Substitutions in a minibinder against a Strongyloidea cystatin domain-containing protein

Target sequence: MKALFCFTFLFIVESSTIGRKIKVPNSDHTLQELIYRSALPRSNEQIQDSVWWVPNGDSYQATKVTVLNEGKQYSTYSFQMVLVKSQCDAKFCQVMLAWNENDWSSIEMENYCSRK

Starting binder, 87 residues: SLYEISPEDREYMNMLMDAMEILFSHLGGDTAHLQVKVFREIKKLSPKALKKFLPAAREFVEEKGGDYSLEELEAFVETFVEKHKNQ

This is the structural model for those sequences.
Amino acid sequence: MKALFCFTFLFIVESSTIGRKIKVPNSDHTLQELIYRSALPRSNEQIQDSVWWVPNGDSYQATKVTVLNEGKQYSTYSFQMVLVKSQCDAKFCQVMLAWNENDWSSIEMENYCSRK
Amino acid sequence: SLYEISPEDREYMNMLMDAMEILFSHLGGDTAHLQVKVFREIKKLSPKALKKFLPAAREFVEEKGGDYSLEELEAFVETFVEKHKNQ
Repeated sequence: MKALFCFTFLFIVESSTIGRKIKVPNSDHTLQELIYRSALPRSNEQIQDSVWWVPNGDSYQATKVTVLNEGKQYSTYSFQMVLVKSQCDAKFCQVMLAWNENDWSSIEMENYCSRK
Repeated sequence: SLYEISPEDREYMNMLMDAMEILFSHLGGDTAHLQVKVFREIKKLSPKALKKFLPAAREFVEEKGGDYSLEELEAFVETFVEKHKNQ
């Protein structure tokens, strides 16, 4: 009885993240997919001077806000992304990305990348 | 990492994200499209203009008591950016 009461209390606290800005771990699978399937390819299309990649192990310092509307989740991510083309040639990008969860066609994003 | 961002670019990126927090932290509902659009518009501002945008955004939110439509927000941003695009 008492242990169940404690678990219930913790569950309620976790469910209150809707509408709040939360930190997203670098290892988050969805964040990784959004970076490699969307943000990186779109940045390469914009820059067009080389093939850029994202170094393994970098910190994205990602946050997201998720809201519910008619049972659907709408998420906005904010993160940093380092693009590299060599050991000495890199750009720092701040990315804003929005999508209806699980709808890859709904992705919208914009970035600001540092000057060289 | 061997890569370092300049202090100027870091400050600018921080101001962009502060502006987004000011404008959107009180809004509910589906703001995702507008957040991306607003980010696109305010990144057009020079560092000097973006520094002026922060207090203007705070005043906008305060004057509305945190109660403004997406249309009002969009109009505020577009008007500010147009007025300051050459600064």

The site lay mostly on the target's strands, including Tyr74, Thr76, Phe92, Gln94, Met96 and the stretch from Glu108 to Tyr112. The binder met it with its N-terminal loop, its first two helices and the loop between them. All structures and effects of substitutions were computed, not measured. Each round altered the template, the best design up to that point, and was compared with it.

1. Q35L was predicted to be strongly unfavorable for binding. Gln35, in binder helix 2, had rested against target Thr76, and with leucine no reliable complex was found. A polar amide may suit that neighbor better, though this contact hardly explained so large a loss.

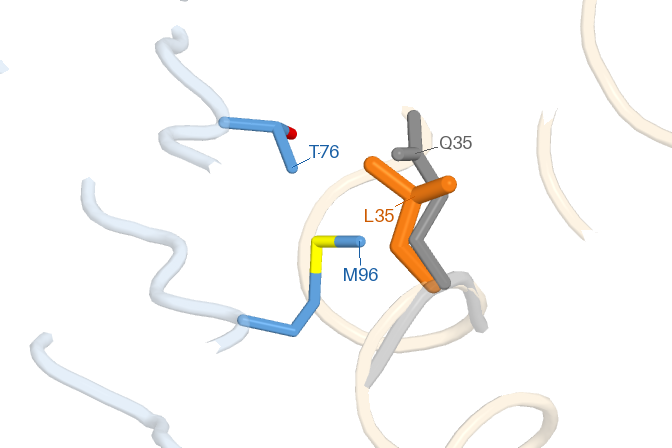
Q35L overlaid on the template's pose near target Thr76 and Met96, with the old side chain gray, the new one orange and target residues blue. Each close-up shows one of several predicted models, with close polar atoms joined by dashes; the text counts only contacts that most of the models share.

2. Under K43S, predicted affinity moved downward. Lys43, in helix 2, had formed a salt bridge with target Glu110, hydrogen-bonded to the Asn111 backbone and touched Tyr112. Serine, short and uncharged, kept only the Tyr112 contact.

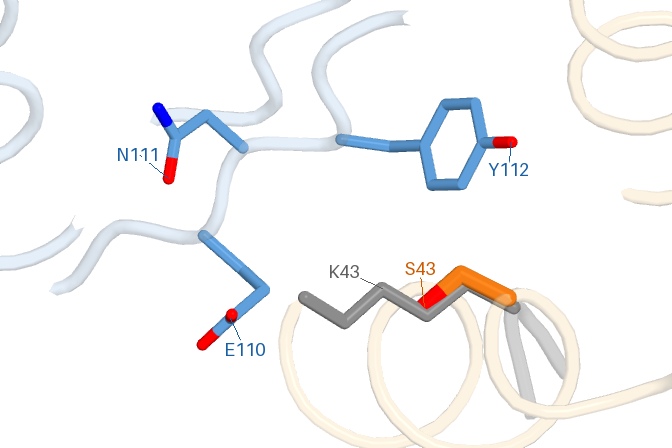
K43S with target Glu110, Asn111 and Tyr112.

3. E21M with F39H presumably made the binder far inferior to the template, and its placement became uncertain. Glu21 in helix 1 had paired with target Lys21, while Phe39 in helix 2 had lain across target Gln94, Met96 and Glu110 to Tyr112. Losing the charge, making the ring smaller and more polar, or both could have been responsible.

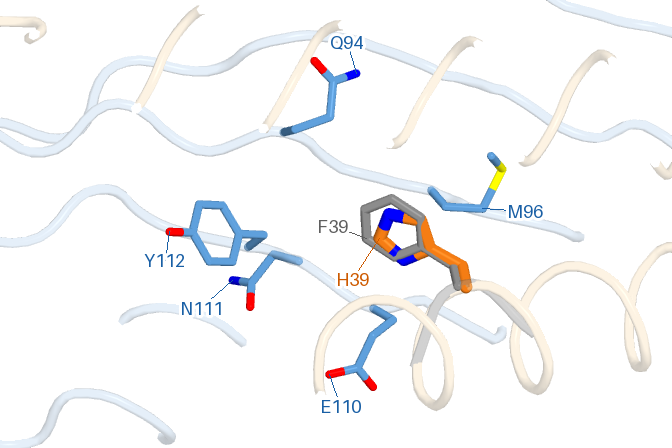
F39H overlaid on the template's pose, with target Gln94, Met96, Glu110, Asn111 and Tyr112.

4. V36N was computed to be highly unfavorable for binding. Val36, in helix 2, had sat against target Glu108 and Met109, and the variant had no dependable binding mode. Asparagine probably brought an amide into a snug space that offered it no good hydrogen bonds.

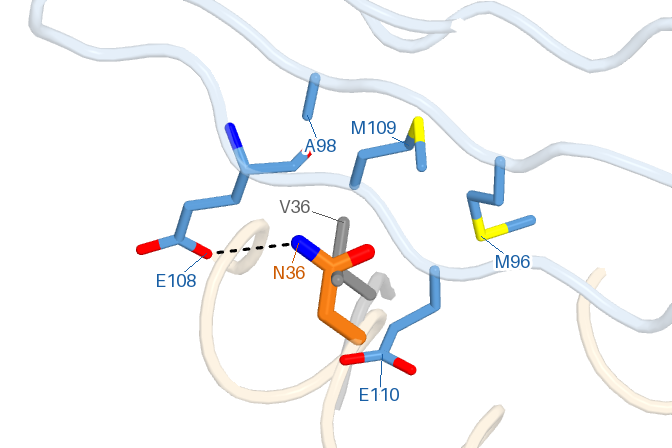
V36N with target Met96, Ala98, Glu108, Met109 and Glu110.

5. Under L16D, expected affinity fell sharply. Leu16, in helix 1, had leaned on target Tyr112, and with aspartate the binder could not be placed reliably. A short, charged side chain was likely a poor substitute for hydrophobic cover of that ring.

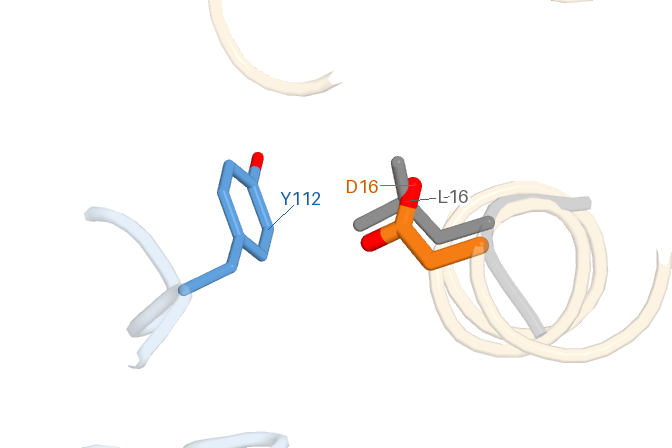
L16D overlaid on the template's pose beside target Tyr112.

6. Y12W left the binder far inferior to the template in predicted binding. Both rings at this helix 1 position touched target Tyr112. Binder Asp9 gained a hydrogen bond to the target Arg115 backbone and binder Ala32 reached target Tyr74, while binder Gln35 left target Thr76. The larger ring may have shifted the binder, but the contacts did not account for the drop.

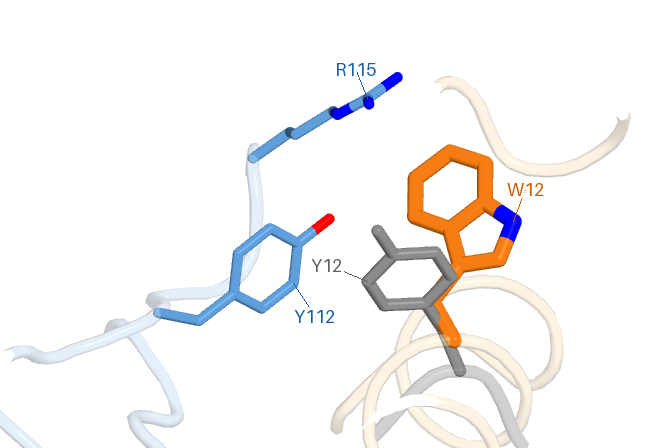
Y12W with target Tyr112 and Arg115.

7. K43M was predicted to be unfavorable for binding. Methionine was long enough to touch target Glu110, Asn111 and Tyr112, but it made neither the salt bridge nor the backbone hydrogen bond. Together with the serine result, this suggested that lysine's charged tip mattered more than its length.

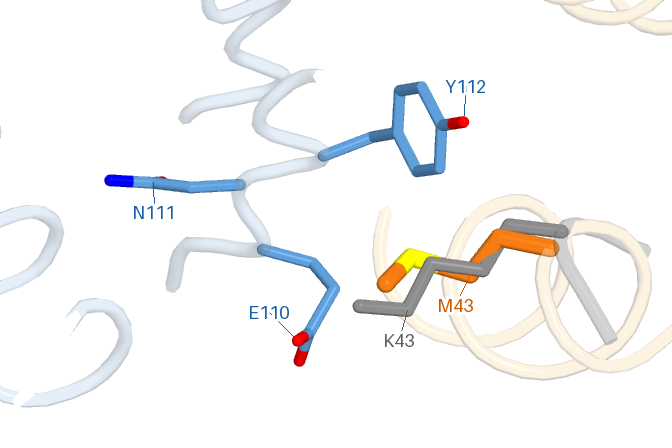
K43M with target Glu110, Asn111 and Tyr112.

8. Under D30S, predicted affinity moved upward. Asp30, in the loop between the helices, had touched target Tyr74. Serine kept that contact and added target Asn69, while binder Val36 picked up target Leu97. A small neutral residue may have let the loop settle closer, and D30S joined the template.

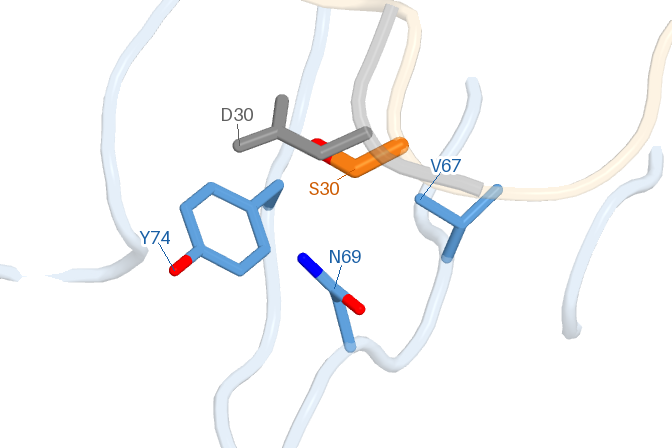
D30S with target Val67, Asn69 and Tyr74.

9. M13I with H33F presumably made a better binder than the template. In helix 1, Ile13 kept methionine's contacts with target Gln94 and Tyr112 but gave up Phe92, Cys113 and Ser114. In helix 2, Phe33 lost histidine's hydrogen bonds to target Asn100 and Glu108, still touched Ala98, Trp99 and Glu108, and added Tyr74 and Ser106. Binder Met17 and Ser30 lost their respective contacts with target Met96 and Tyr74. A nonpolar ring plausibly suited this partly aromatic pocket, but neither substitution was tested alone. Both were carried forward.

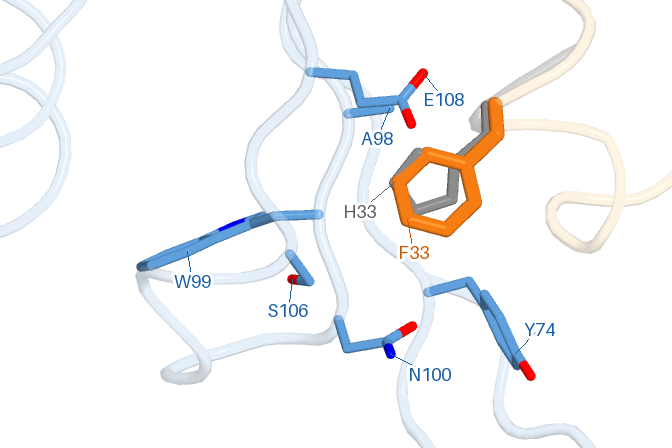
H33F with target Tyr74, Ala98, Trp99, Asn100, Ser106 and Glu108.

10. R40E was modelled as very unfavorable for binding. Arg40, in helix 2, had formed a salt bridge with target Glu110. The reversal yielded no trustworthy complex, probably because the two carboxylates repelled each other.

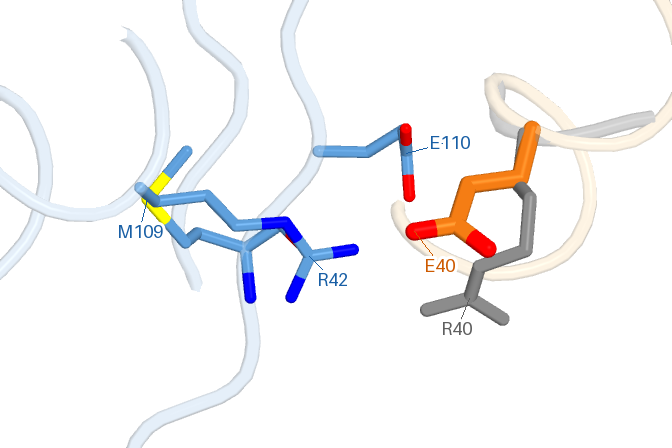
R40E overlaid on the template's pose, with target Arg42, Met109 and Glu110.

11. Under M17Q with E21A, computed affinity dropped steeply and the binding mode became uncertain. In helix 1, Met17 had touched target Gln94 and Glu21 had paired with target Lys21. As in round 3, the salt bridge was removed alongside another substitution, so its own contribution remained unknown.

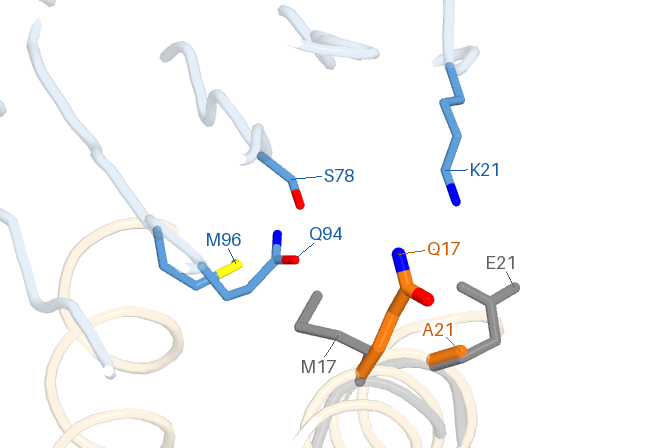
M17Q and E21A overlaid on the template's pose, with target Lys21, Ser78, Gln94 and Met96.

12. K43E made the binder far inferior to the template in predicted binding, with no reliable placement. Glutamate could replace neither lysine's salt bridge to target Glu110 nor its hydrogen bond to the Asn111 backbone. Added repulsion would explain why it fared worse than the neutral replacements had.

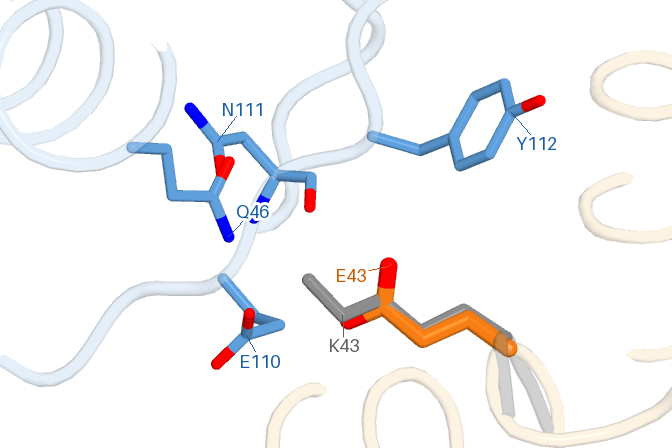
K43E overlaid on the template's pose, with target Gln46, Glu110, Asn111 and Tyr112.

13. R40A was predicted to be about neutral for binding, and the template kept arginine. Alanine lost the salt bridge but still touched target Glu110, which gained packing from binder Val36 and lost it from binder Lys43. The bridge from position 40 thus seemed dispensable, pointing to the added negative charge as the problem in round 10.

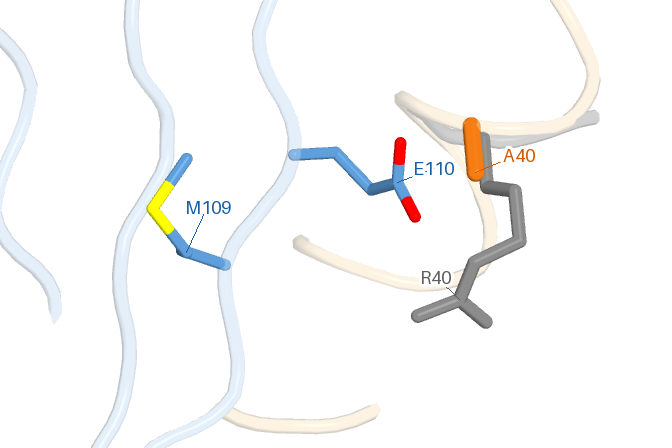
R40A with target Met109 and Glu110.

14. Under I5F with F39M, expected affinity moved far downward, and no convincing complex emerged. Ile5, in the N-terminal loop, had touched target Phe92 and Ser114, and Phe39 had covered the patch from target Met96 to Tyr112. Crowding at position 5 or loss of the flat ring at 39 could each have contributed.

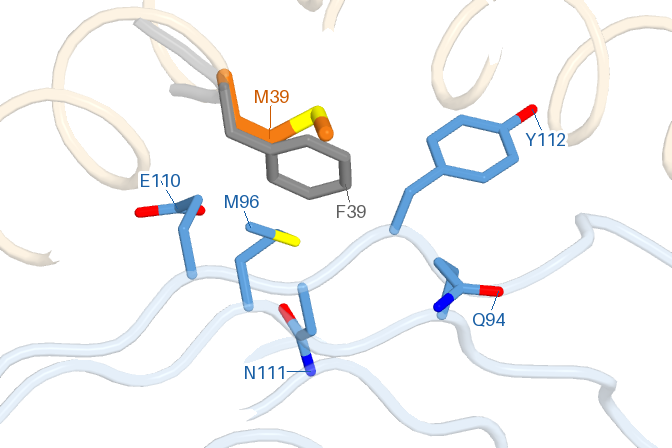
F39M overlaid on the template's pose, with target Gln94, Met96, Glu110, Asn111 and Tyr112.

15. F33V presumably made a much weaker binder than the template. Phenylalanine had spanned target Tyr74, Ala98, Trp99, Ser106 and Glu108, whereas valine only grazed Ala98. Binder Tyr3 also lost contact with target Phe92. Hydrophobicity alone was apparently not enough without the size to fill the pocket.

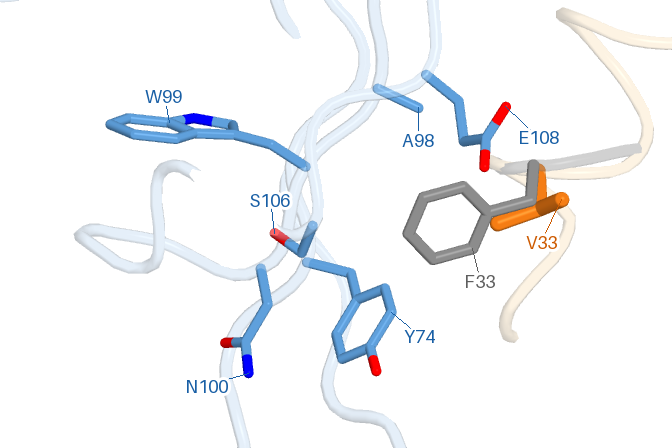
F33V with target Tyr74, Ala98, Trp99, Asn100, Ser106 and Glu108.

16. Y3L with F33M was computed to be unfavorable for binding. Tyr3, in the N-terminal loop, had contacted target Asn56, Val84, Gln87, Ala90 and Phe92 and hydrogen-bonded to the backbone of Ser86 and Gln87. Leucine reached only target Val82, while Met33 retained all of phenylalanine's partners. The contacts implicated position 3, although the two effects were not separated.

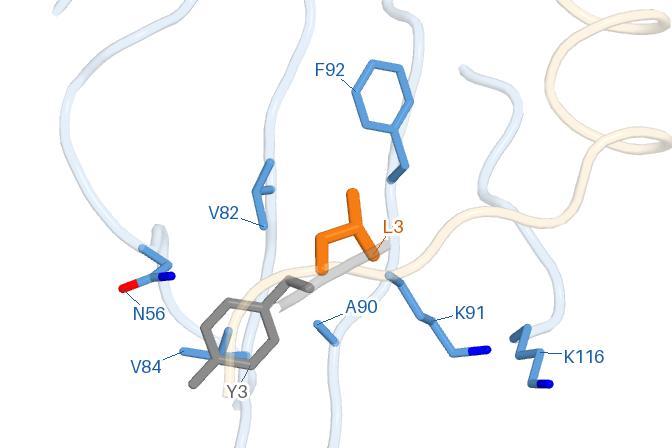
Y3L with target Asn56, Val82, Val84, Ala90, Lys91, Phe92 and Lys116.

17. Under A32D, predicted affinity fell heavily and the binder's position was no longer well defined. Ala32, in helix 2, had only brushed target Tyr74, Ser75, Thr76 and Ala98. That gap probably had little room for a larger group and no partner for a charge.

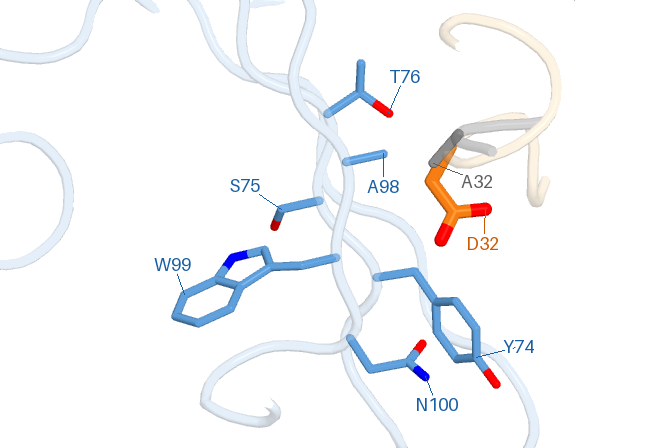
A32D with target Tyr74, Ser75, Thr76, Ala98, Trp99 and Asn100.

18. E4Y with F33Y left the binder roughly on par with the template in predicted binding, and neither was kept. Loop position 4 only skimmed target Phe92 before and after. Tyr33 preserved most of the ring's packing and hydrogen-bonded to the backbone of target Asn100 and Ser106, while binder Tyr3 lost its bonds to the target backbone. These changes may have offset each other.

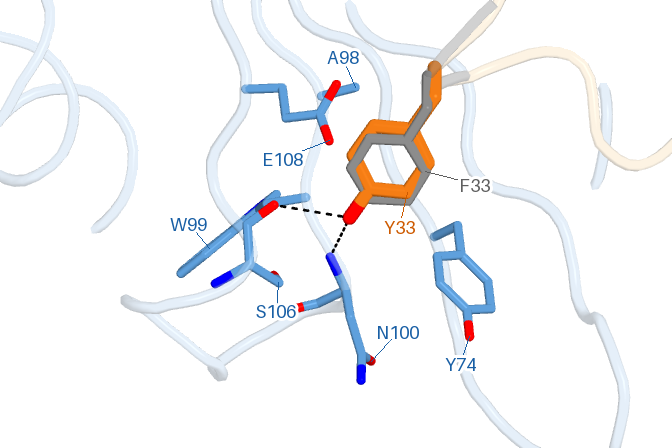
F33Y with target Tyr74, Ala98, Trp99, Asn100, Ser106 and Glu108.

The best design carried M13I, D30S and H33F. It had a confidently modelled interface and was predicted to bind far better than the starting binder.

Final sequence: SLYEISPEDREYINMLMDAMEILFSHLGGSTAFLQVKVFREIKKLSPKALKKFLPAAREFVEEKGGDYSLEELEAFVETFVEKHKNQ

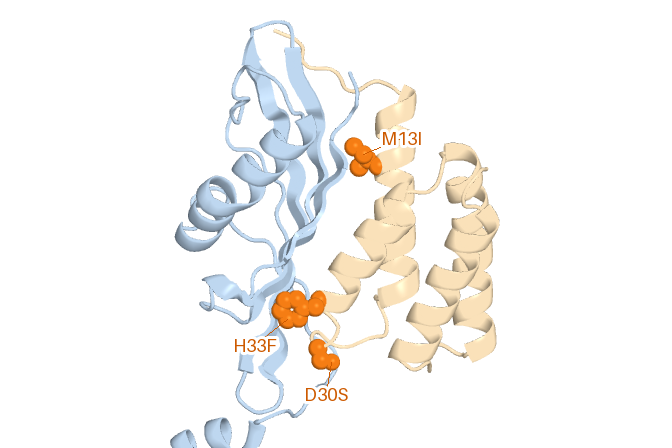
The final complex, with the target pale blue, the binder pale orange and side chains that differ from the start as orange spheres.

Overall, the predictions favored a large side chain at binder position 33, phenylalanine or possibly tyrosine, in the pocket by target Tyr74, Ala98 and Trp99. Nearby they favored neutral Ser30, small Ala32, polar Gln35 and nonpolar Val36. Target Tyr112 was best served by binder Tyr12 and Leu16, with Ile13 alongside. Target Glu110 called for lysine at binder position 43, whereas position 40 accepted arginine or alanine. Binder Tyr3, Ile5, Met17, Glu21 and Phe39 also appeared worth keeping, though they were replaced only in paired substitutions. The predictions argued against acidic residues at binder positions 16, 32, 40 and 43, against tryptophan at 12, leucine at 35 and asparagine at 36, and against a small side chain at 33.